The target is an N-acetyltransferase domain-containing protein from Actinomycetes, or possibly one domain of it. The site spans strands bearing valines and charged residues, a neighbouring helical stretch, and loops that present tryptophan and proline.

Target sequence: MRLYTPADADALAALLTGSSWPFHGRPGVDAEAARGMTGGFHGDGVRAFWIGGALGVIRLVDLGDPTAVVDLRIAAAHRGRGLGPAALRFATSYAFAGFPGLRRVEGVTRLDNTAMRAVFTRCGYVKEGHHRRAWPAAGTWHDAITYAVLREDWASGTTTPVDWAS

The starting design is an 81-residue minibinder: MVATFYFNVYDDPPFYYMRWQRLKRRIEAKGGDPDSILVIVRDPDGEEKVVSVSTLDKIFDILSNNEQDKETLEKVKELLK

In silico complex, binder last:
């Protein structure tokens, strides 16, 4: 994984415009929107990394907070090739190793994004919430599922389940 | 102890919407006032504006119920004036 820097803005815009993003709020990203988005991939509390040079990007935000949030994009032509789990494992380790104040890393995705949900589960993330009609996209409200991994589980290689009966 | 929330109108609104709702719930759970959150929005022209909590809620309502085309972003820009 290679750190994203502001010098990469054109390459990021090319990634965003070059694929459909069916489970994001903006499935088609035009050039103006792509350029406007690049500012969100660097700055205080933000680290982003290139996957396979230019096959995707993974972004960590809120790194100065006890909960960081992760966002993953893989170009459509390269999905389903194991890049998602590898990227998420890297970003998780980077966050906990580099930011001692982090207690957990969280991700959120649509209920129907089964591929991303599998990526979370394979990387030891635990489902923590089902938020009915909490994901707005193009005039439709989808259910959102939140996943998180705890620092202590990351450090020890364990997976502590949520006790839903409480 | 002012919580701050940043939103860029070009970035993925559902990603930011979920984080926004979580922040408000977290403050309420501690007995705080969500209206105390400092909200900074980067508008379609790239300018940062300090806005009220209610204004950000309206922005997300617009972005959630419409395609994010030029017309929709102009509605958001008008709220940020």
């Amino acid at each position: 994984m290679r750190l994203y820097t502001p010098a990469d803005a054109d390459a990021l815009a090319a990634l965003l415009t070059g694929s459909s993003w069916p489970f994001h709020g903006r499935p088609g990203v035009d050039a103006e929107a792509a350029r406007g988005m690049t500012g969100g991939f660097h700055g205080d509390g933000v680290r982003a990394f290139w996957i396979g040079g230019a096959l995707g990007v993974i972004r960590l935000v809120d790194l100065g907070d006890p909960t960081a949030v992760v966002d993953l994009r893989i170009a459509a032509a390269h999905r389903g090739r194991g890049l998602g789990p590898a990227a998420l494992r890297f970003a998780t380790s980077y966050a906990f190793a580099g930011f001692p104040g982090l207690r957990r890393v969280e991700g959120v995705t649509r209920l129907d994004n089964t591929a991303m949900r599998a990526v979370f589960t394979r990387c030891g993330y635990v489902k923590e919430g089902h938020h009915r009609r909490a994901w707005p996209a193009a005039g439709t409200w989808h259910d959102a599922i939140t996943y998180a991994v705890l620092r202590e589980d990351w450090a020890s290689g364990t997976t502590t389940p949520v006790d839903w009966a409480s | 102890m002012v919580a701050t929330f940043y939103f860029n109108v070009y970035d993925d609104p559902p990603f930011y919407y979920m984080r926004w709702q979580r922040l408000k719930r977290r403050i309420e759970a501690k007995g705080g006032d969500p209206d105390s959150i400092l909200v900074i929005v980067r508008d379609p022209d790239g300018e940062e504006k300090v806005v009220s909590v209610s204004t950000l809620d309206k922005i997300f309502d617009i972005l959630s119920n419409n395609e994010q085309d030029k017309e929709t972003l102009e509605k958001v820009k008008e709220l940020l004036k």

All structures and binding outcomes here are computed predictions, not experimental measurements. Each step mutates the reference, meaning the best design so far, and is compared with it.

## Step 1: Position 14

With serine in place of Pro14, the predicted interaction is preserved. The proline, in the binder's first helix, rests against target Gly25, Trp135 and Pro136. Serine hydrogen-bonds to Trp135 and the Pro136 backbone, perhaps compensating for lost packing. The reference stays.

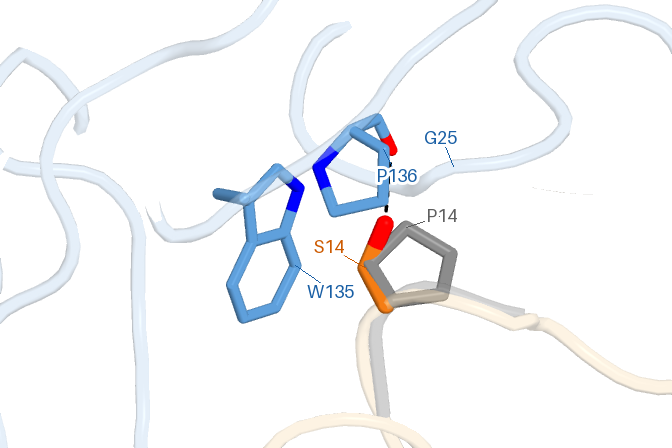
Serine (orange) in place of Pro14 (gray), with target Gly25, Trp135 and Pro136 in blue. Dashes in these pictures mark polar contacts in a single prediction; the description keeps to bonds found in a majority of the models.

## Step 2: Positions 11, 19, 22 and 65

With glutamate in place of Asp11, lysine of Arg19, tyrosine of Arg22 and serine of Asn65, predicted affinity trails the reference. The original residues form salt bridges to target Arg59, Asp62 and Glu106 and a hydrogen bond to target Trp141. The variant cannot be placed reliably on the target, so the cause is unresolved, and it is dropped.

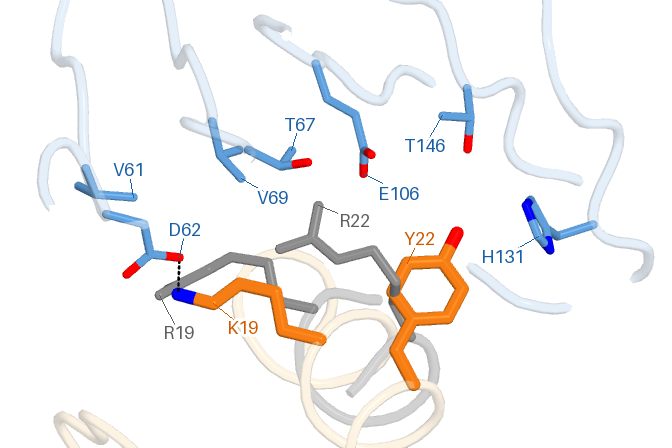
Tyrosine in place of Arg22 and lysine in place of Arg19, with target Val61, Asp62 and Glu106.

## Step 3: Position 67

Tyrosine in place of Glu67 brings no real change in computed binding. This loop position keeps touching target Ala138 and adds a hydrogen bond to the target Gly25 backbone. Binder Asn65 and Gln68 lose their hydrogen bonds, which may cancel the benefit. Glutamate stays.

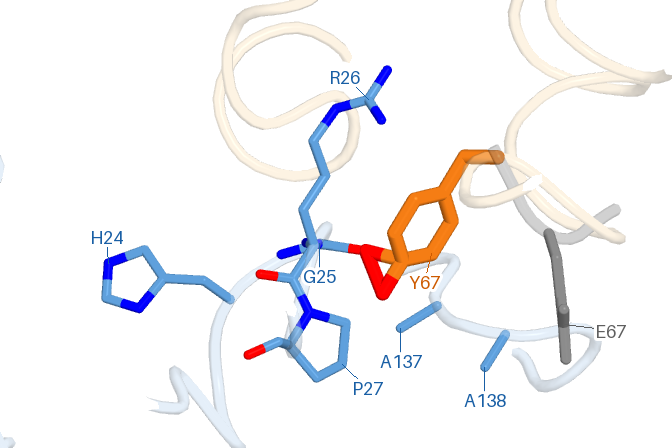
Tyrosine in place of Glu67, with target Gly25 and Ala138.

## Step 4: Position 25

With leucine in place of Arg25, the modelled interaction holds steady. Neither side chain at this first-helix position engages the target consistently, although contacts rearrange around binder Tyr10 and Asp12. Arginine stays.

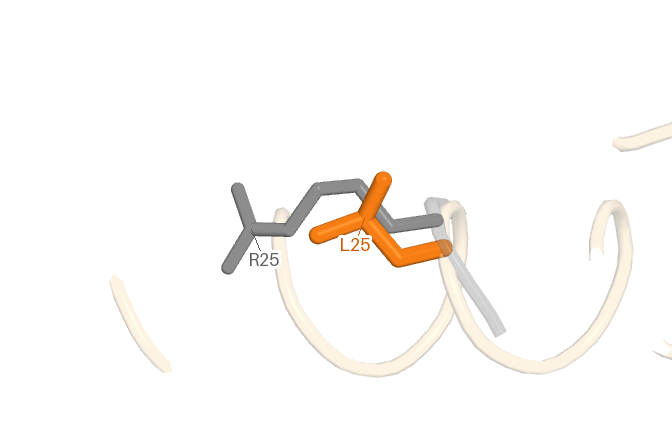
Leucine in place of Arg25, with the old binder overlaid on the new pose and no target residue close enough to draw.

## Step 5: Position 14

Glycine in place of Pro14 gives a predicted affinity about equal to the reference. Glycine only grazes target Gly25, Trp135 and Pro136, but binder Pro13 now leans on Gly25 and may cover for the missing ring. Pro14 is retained.

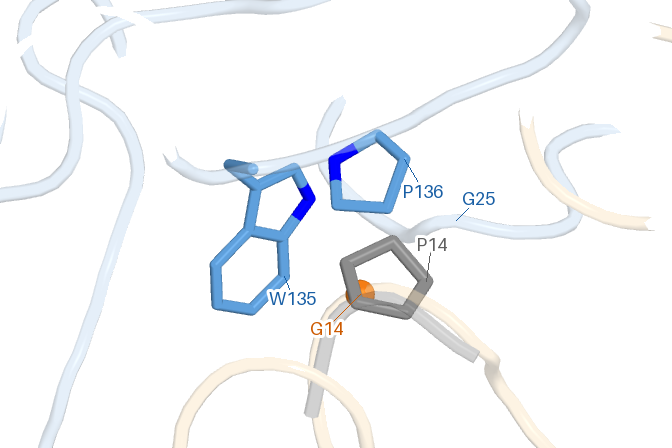
Glycine in place of Pro14, with target Gly25, Trp135 and Pro136.

## Step 6: Position 16

Glutamate in place of Tyr16 makes no real difference to predicted binding. The tyrosine, in the first helix, only brushes target Arg59, and glutamate finds no lasting partner despite its complementary charge. The reference is unchanged.

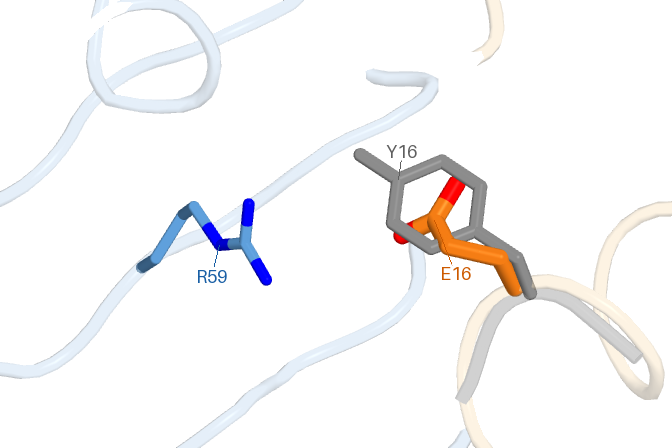
Glutamate in place of Tyr16, with target Arg59.

## Step 7: Position 26

With lysine in place of binder Arg26, the computed interaction is preserved. Either positive side chain reaches from the first helix to form a salt bridge with target Asp65. Arginine stays.

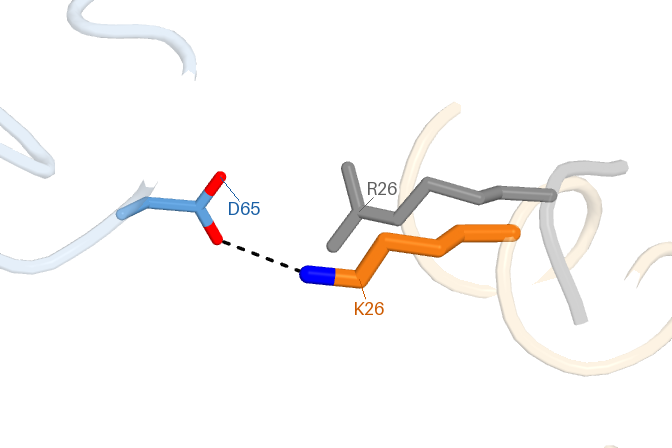
Lysine in place of binder Arg26, with target Asp65.

## Step 8: Position 26

The expected affinity with histidine in place of binder Arg26 roughly matches the reference. Shorter and mostly uncharged, histidine loses the salt bridge to target Asp65, which suggests that this bridge contributes little. The mutation is not kept.

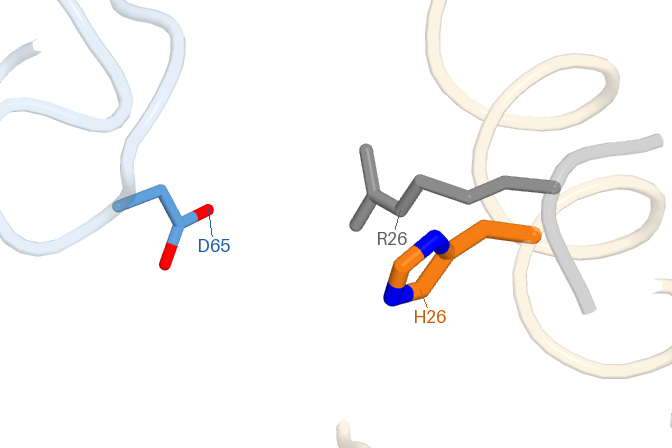
Histidine in place of binder Arg26, with target Asp65.

## Step 9: Position 8

Serine in place of Asn8 brings a gain in predicted binding and enters the reference. Asparagine, on the first strand, hydrogen-bonds to the target Gly36 backbone, which the shorter serine hardly reaches. The binder shifts: its Tyr10 trades target Glu32 for Arg26 and Met37, and its Asp12 trades target Arg73 for His24. Similar exchanges bring no benefit in step 4, so the contacts do not readily explain the gain.

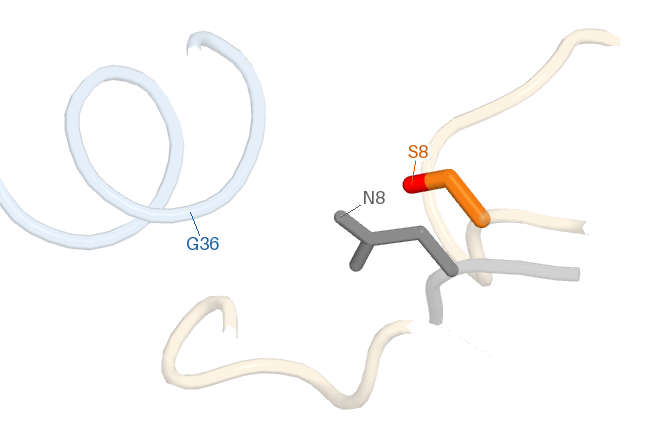
Serine in place of Asn8, with target Gly36.

## Step 10: Position 13

With valine in place of Pro13, the modelled interaction is strengthened, and the mutation is carried forward. Proline, at the start of the first helix, lies against target Trp135 and Pro136, whereas valine merely skims Pro136. The binder moves again, so that its Ser8 hydrogen-bonds to the target Gly36 backbone and its Tyr10 to target Glu32 and, through its own backbone, target Arg26. The gain may come from this repositioning, since local packing decreases.

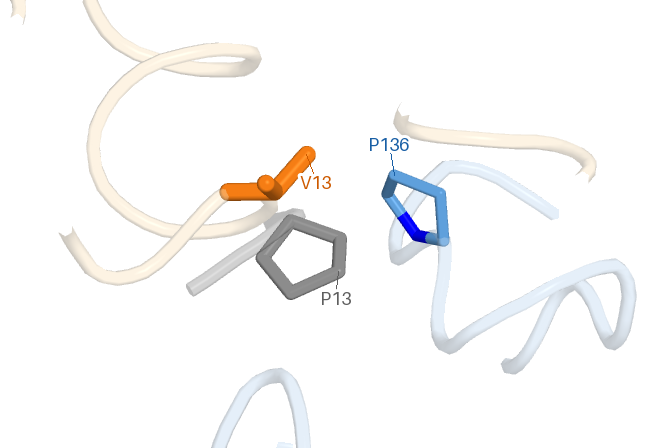
Valine in place of Pro13, with target Pro136 and the old binder overlaid on the new pose.

## Step 11: Positions 6, 18, 42 and 64

With glutamate in place of Tyr6, tyrosine of Met18, glutamine of Arg42 and alanine of Ser64, predicted affinity exceeds that of the reference. All four are carried forward.

In the first helix, Met18 contacts target Val108, His131, Ala134, Trp135 and Ala144. Tyrosine keeps Val108, adds Thr146 and hydrogen-bonds to Glu106, its ring and hydroxyl suiting this partly polar target surface. Binder strand positions 6 and 42 make little contact before or after. Position 64, in the second helix, keeps its packing against target Pro136 and Trp141 and its backbone hydrogen bond to Gly139. Elsewhere, binder Asp11 loses its salt bridge to target Arg59. Tyr18 shows the clearest change, but no mutation can be credited individually.

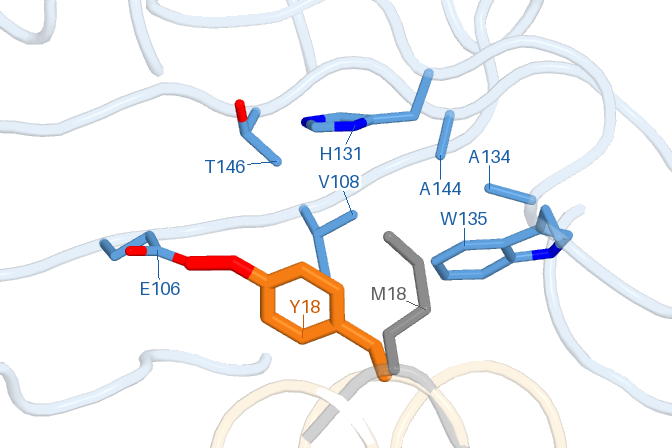
Tyrosine in place of Met18, with target Glu106, Val108 and Thr146.

## Step 12: Position 14

Serine in place of Pro14 now brings a loss of predicted binding, so proline stays. Serine hydrogen-bonds to target Gly25, Trp135 and Pro136 but packs less extensively, and binder Tyr10 loses its backbone bond to target Arg26. The same mutation is neutral in step 1, so the ring may matter more once neighbouring Pro13 is gone and the binder has shifted.

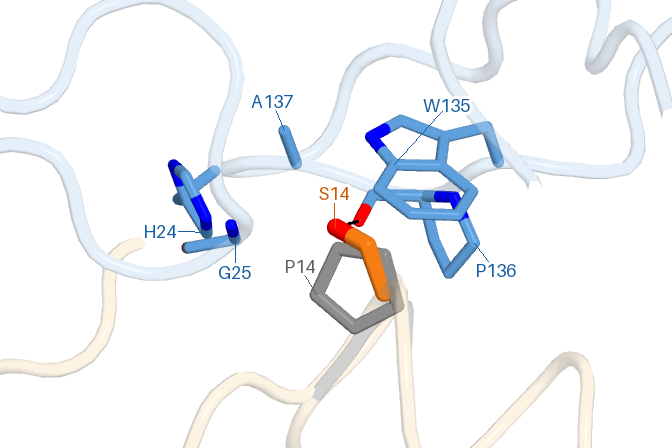
Serine in place of Pro14, with target Gly25, Trp135 and Pro136.

## Step 13: Position 16

With lysine in place of Tyr16, the computed interaction is greatly weakened, and the mutation is dropped. In this reference, tyrosine hydrogen-bonds to target Arg59. Lysine makes no stable contact, and binder Asp12 loses its salt bridge to target Arg73. Glutamate is tolerated in step 6, so the cost may reflect positive charge near Arg59, the loss of a hydrogen bond absent from that earlier reference, or both.

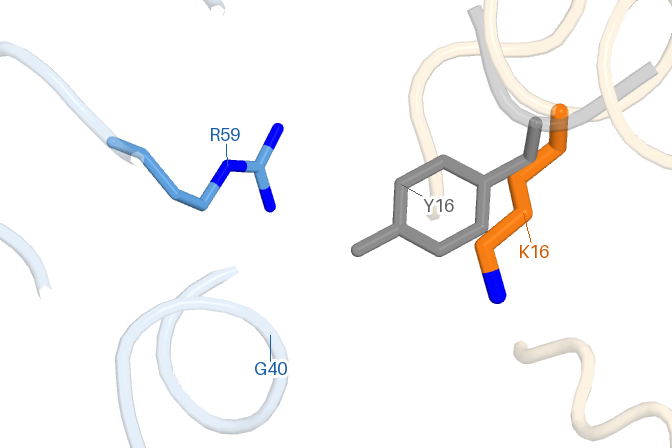
Lysine in place of Tyr16, with target Gly40 and Arg59.

## Step 14: Positions 14, 17, 22 and 64

With methionine in place of Pro14, alanine of Tyr17, tyrosine of Arg22 and leucine of Ala64, predicted affinity falls far below the reference. Binder Pro14, Tyr17 and Ala64 normally cover the target loop region around Pro136 and Trp141, while Arg22 pairs with target Asp62. Disrupted packing is plausible, but no dependable bound arrangement emerges to confirm it. The set is discarded.

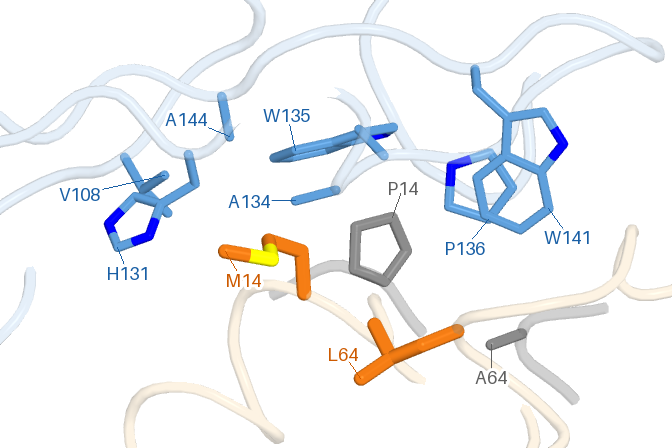
Methionine in place of Pro14 and leucine in place of Ala64, with target Trp135, Pro136 and Trp141.

## Step 15: Position 68

Proline in place of Gln68 produces no real change in modelled binding. This loop position still rests against target Arg26 but gives up its hydrogen bond there, which therefore seems dispensable. Glutamine stays.

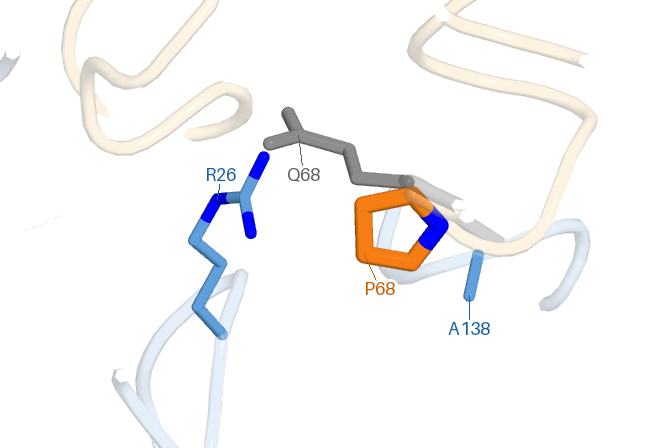
Proline in place of Gln68, with target Arg26 and Ala138.

## Step 16: Positions 22, 26, 67 and 68

With leucine in place of Arg22, valine of binder Arg26, lysine of Glu67 and leucine of Gln68, the predicted interaction is weakened. The nonpolar residues at 22 and 26 cannot keep the arginines' salt bridges to target Asp62 and Asp65. The binder shifts, and positions 67 and 68 gain contacts along target Gly28 to Asp30, while binder Ser8 and Asp12 lose hydrogen bonds to the target backbone. The new contacts apparently do not repay these losses, and the reference stands.

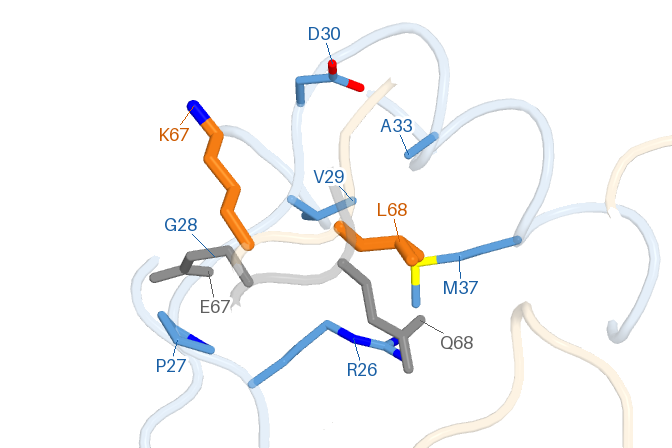
Leucine in place of Gln68 and lysine in place of Glu67, with target Arg26 to Asp30 and the old binder overlaid on the new pose.

## Step 17: Positions 11, 14, 64 and 65

Methionine in place of Asp11, tyrosine of Pro14, tryptophan of Ala64 and methionine of Asn65 together bring a large loss of predicted binding. Tyr14 leaves target Gly25 and Pro136 to reach Val108, Ala134 and Ala144, and Trp64 also reaches target Ala134. Met65 loses the hydrogen bond to target Trp141, while position 11 remains marginal. Binder Tyr17 loses target Pro136 and Trp141, and binder Tyr18 loses target Val108, suggesting that the new rings crowd out existing ones. None of these mutations is kept.

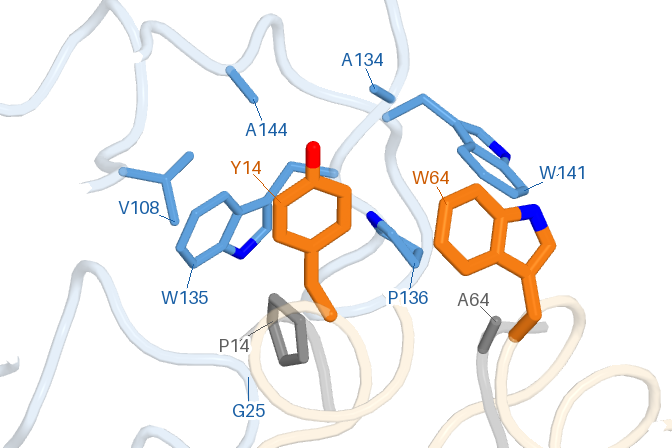
Tyrosine in place of Pro14 and tryptophan in place of Ala64, with target Val108, Ala134, Trp135 and Trp141.

## What the target wants

The best design is that of step 11, which is predicted to bind far better than the start. It carries Glu6, Ser8, Val13, Tyr18, Gln42 and Ala64.

Its sequence: MVATFEFSVYDDVPFYYYRWQRLKRRIEAKGGDPDSILVIVQDPDGEEKVVSVSTLDKIFDILANNEQDKETLEKVKELLK

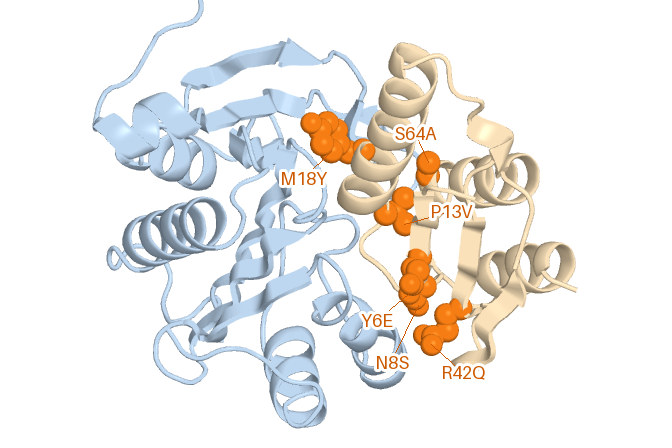
The final complex, with the target pale blue, the binder pale orange and side chains that differ from the start as orange spheres.

The predictions favor an interface built on the binder's first helix. Compact Pro14 fits against target Gly25, Trp135 and Pro136, and an aromatic run follows: Phe15 on target Val61 and Val69, Tyr16 bonded to target Arg59, Tyr17 on target Pro136 and Trp141, and Tyr18 at target Glu106 and Val108. Binder Arg19 and Arg22 supply positive charge for target Asp62.

Around this core, the predictions favor serine at 8 and valine at 13, apparently for how they seat the binder, and accommodate a small residue at 64. In the loop before the helix, Tyr10 lies on the target's helical stretch and Asp12 pairs with target Arg73. These two and Phe15 are never mutated, so their roles rest on modelled contacts alone. Binder positions 25, 26, 67 and 68 tolerate the single mutations tried.

The predictions disfavor lysine at 16 and, in the final setting, serine at 14. They also argue against bulky residues at 14 and 64 and against removing Arg22, although those changes appear only alongside other mutations.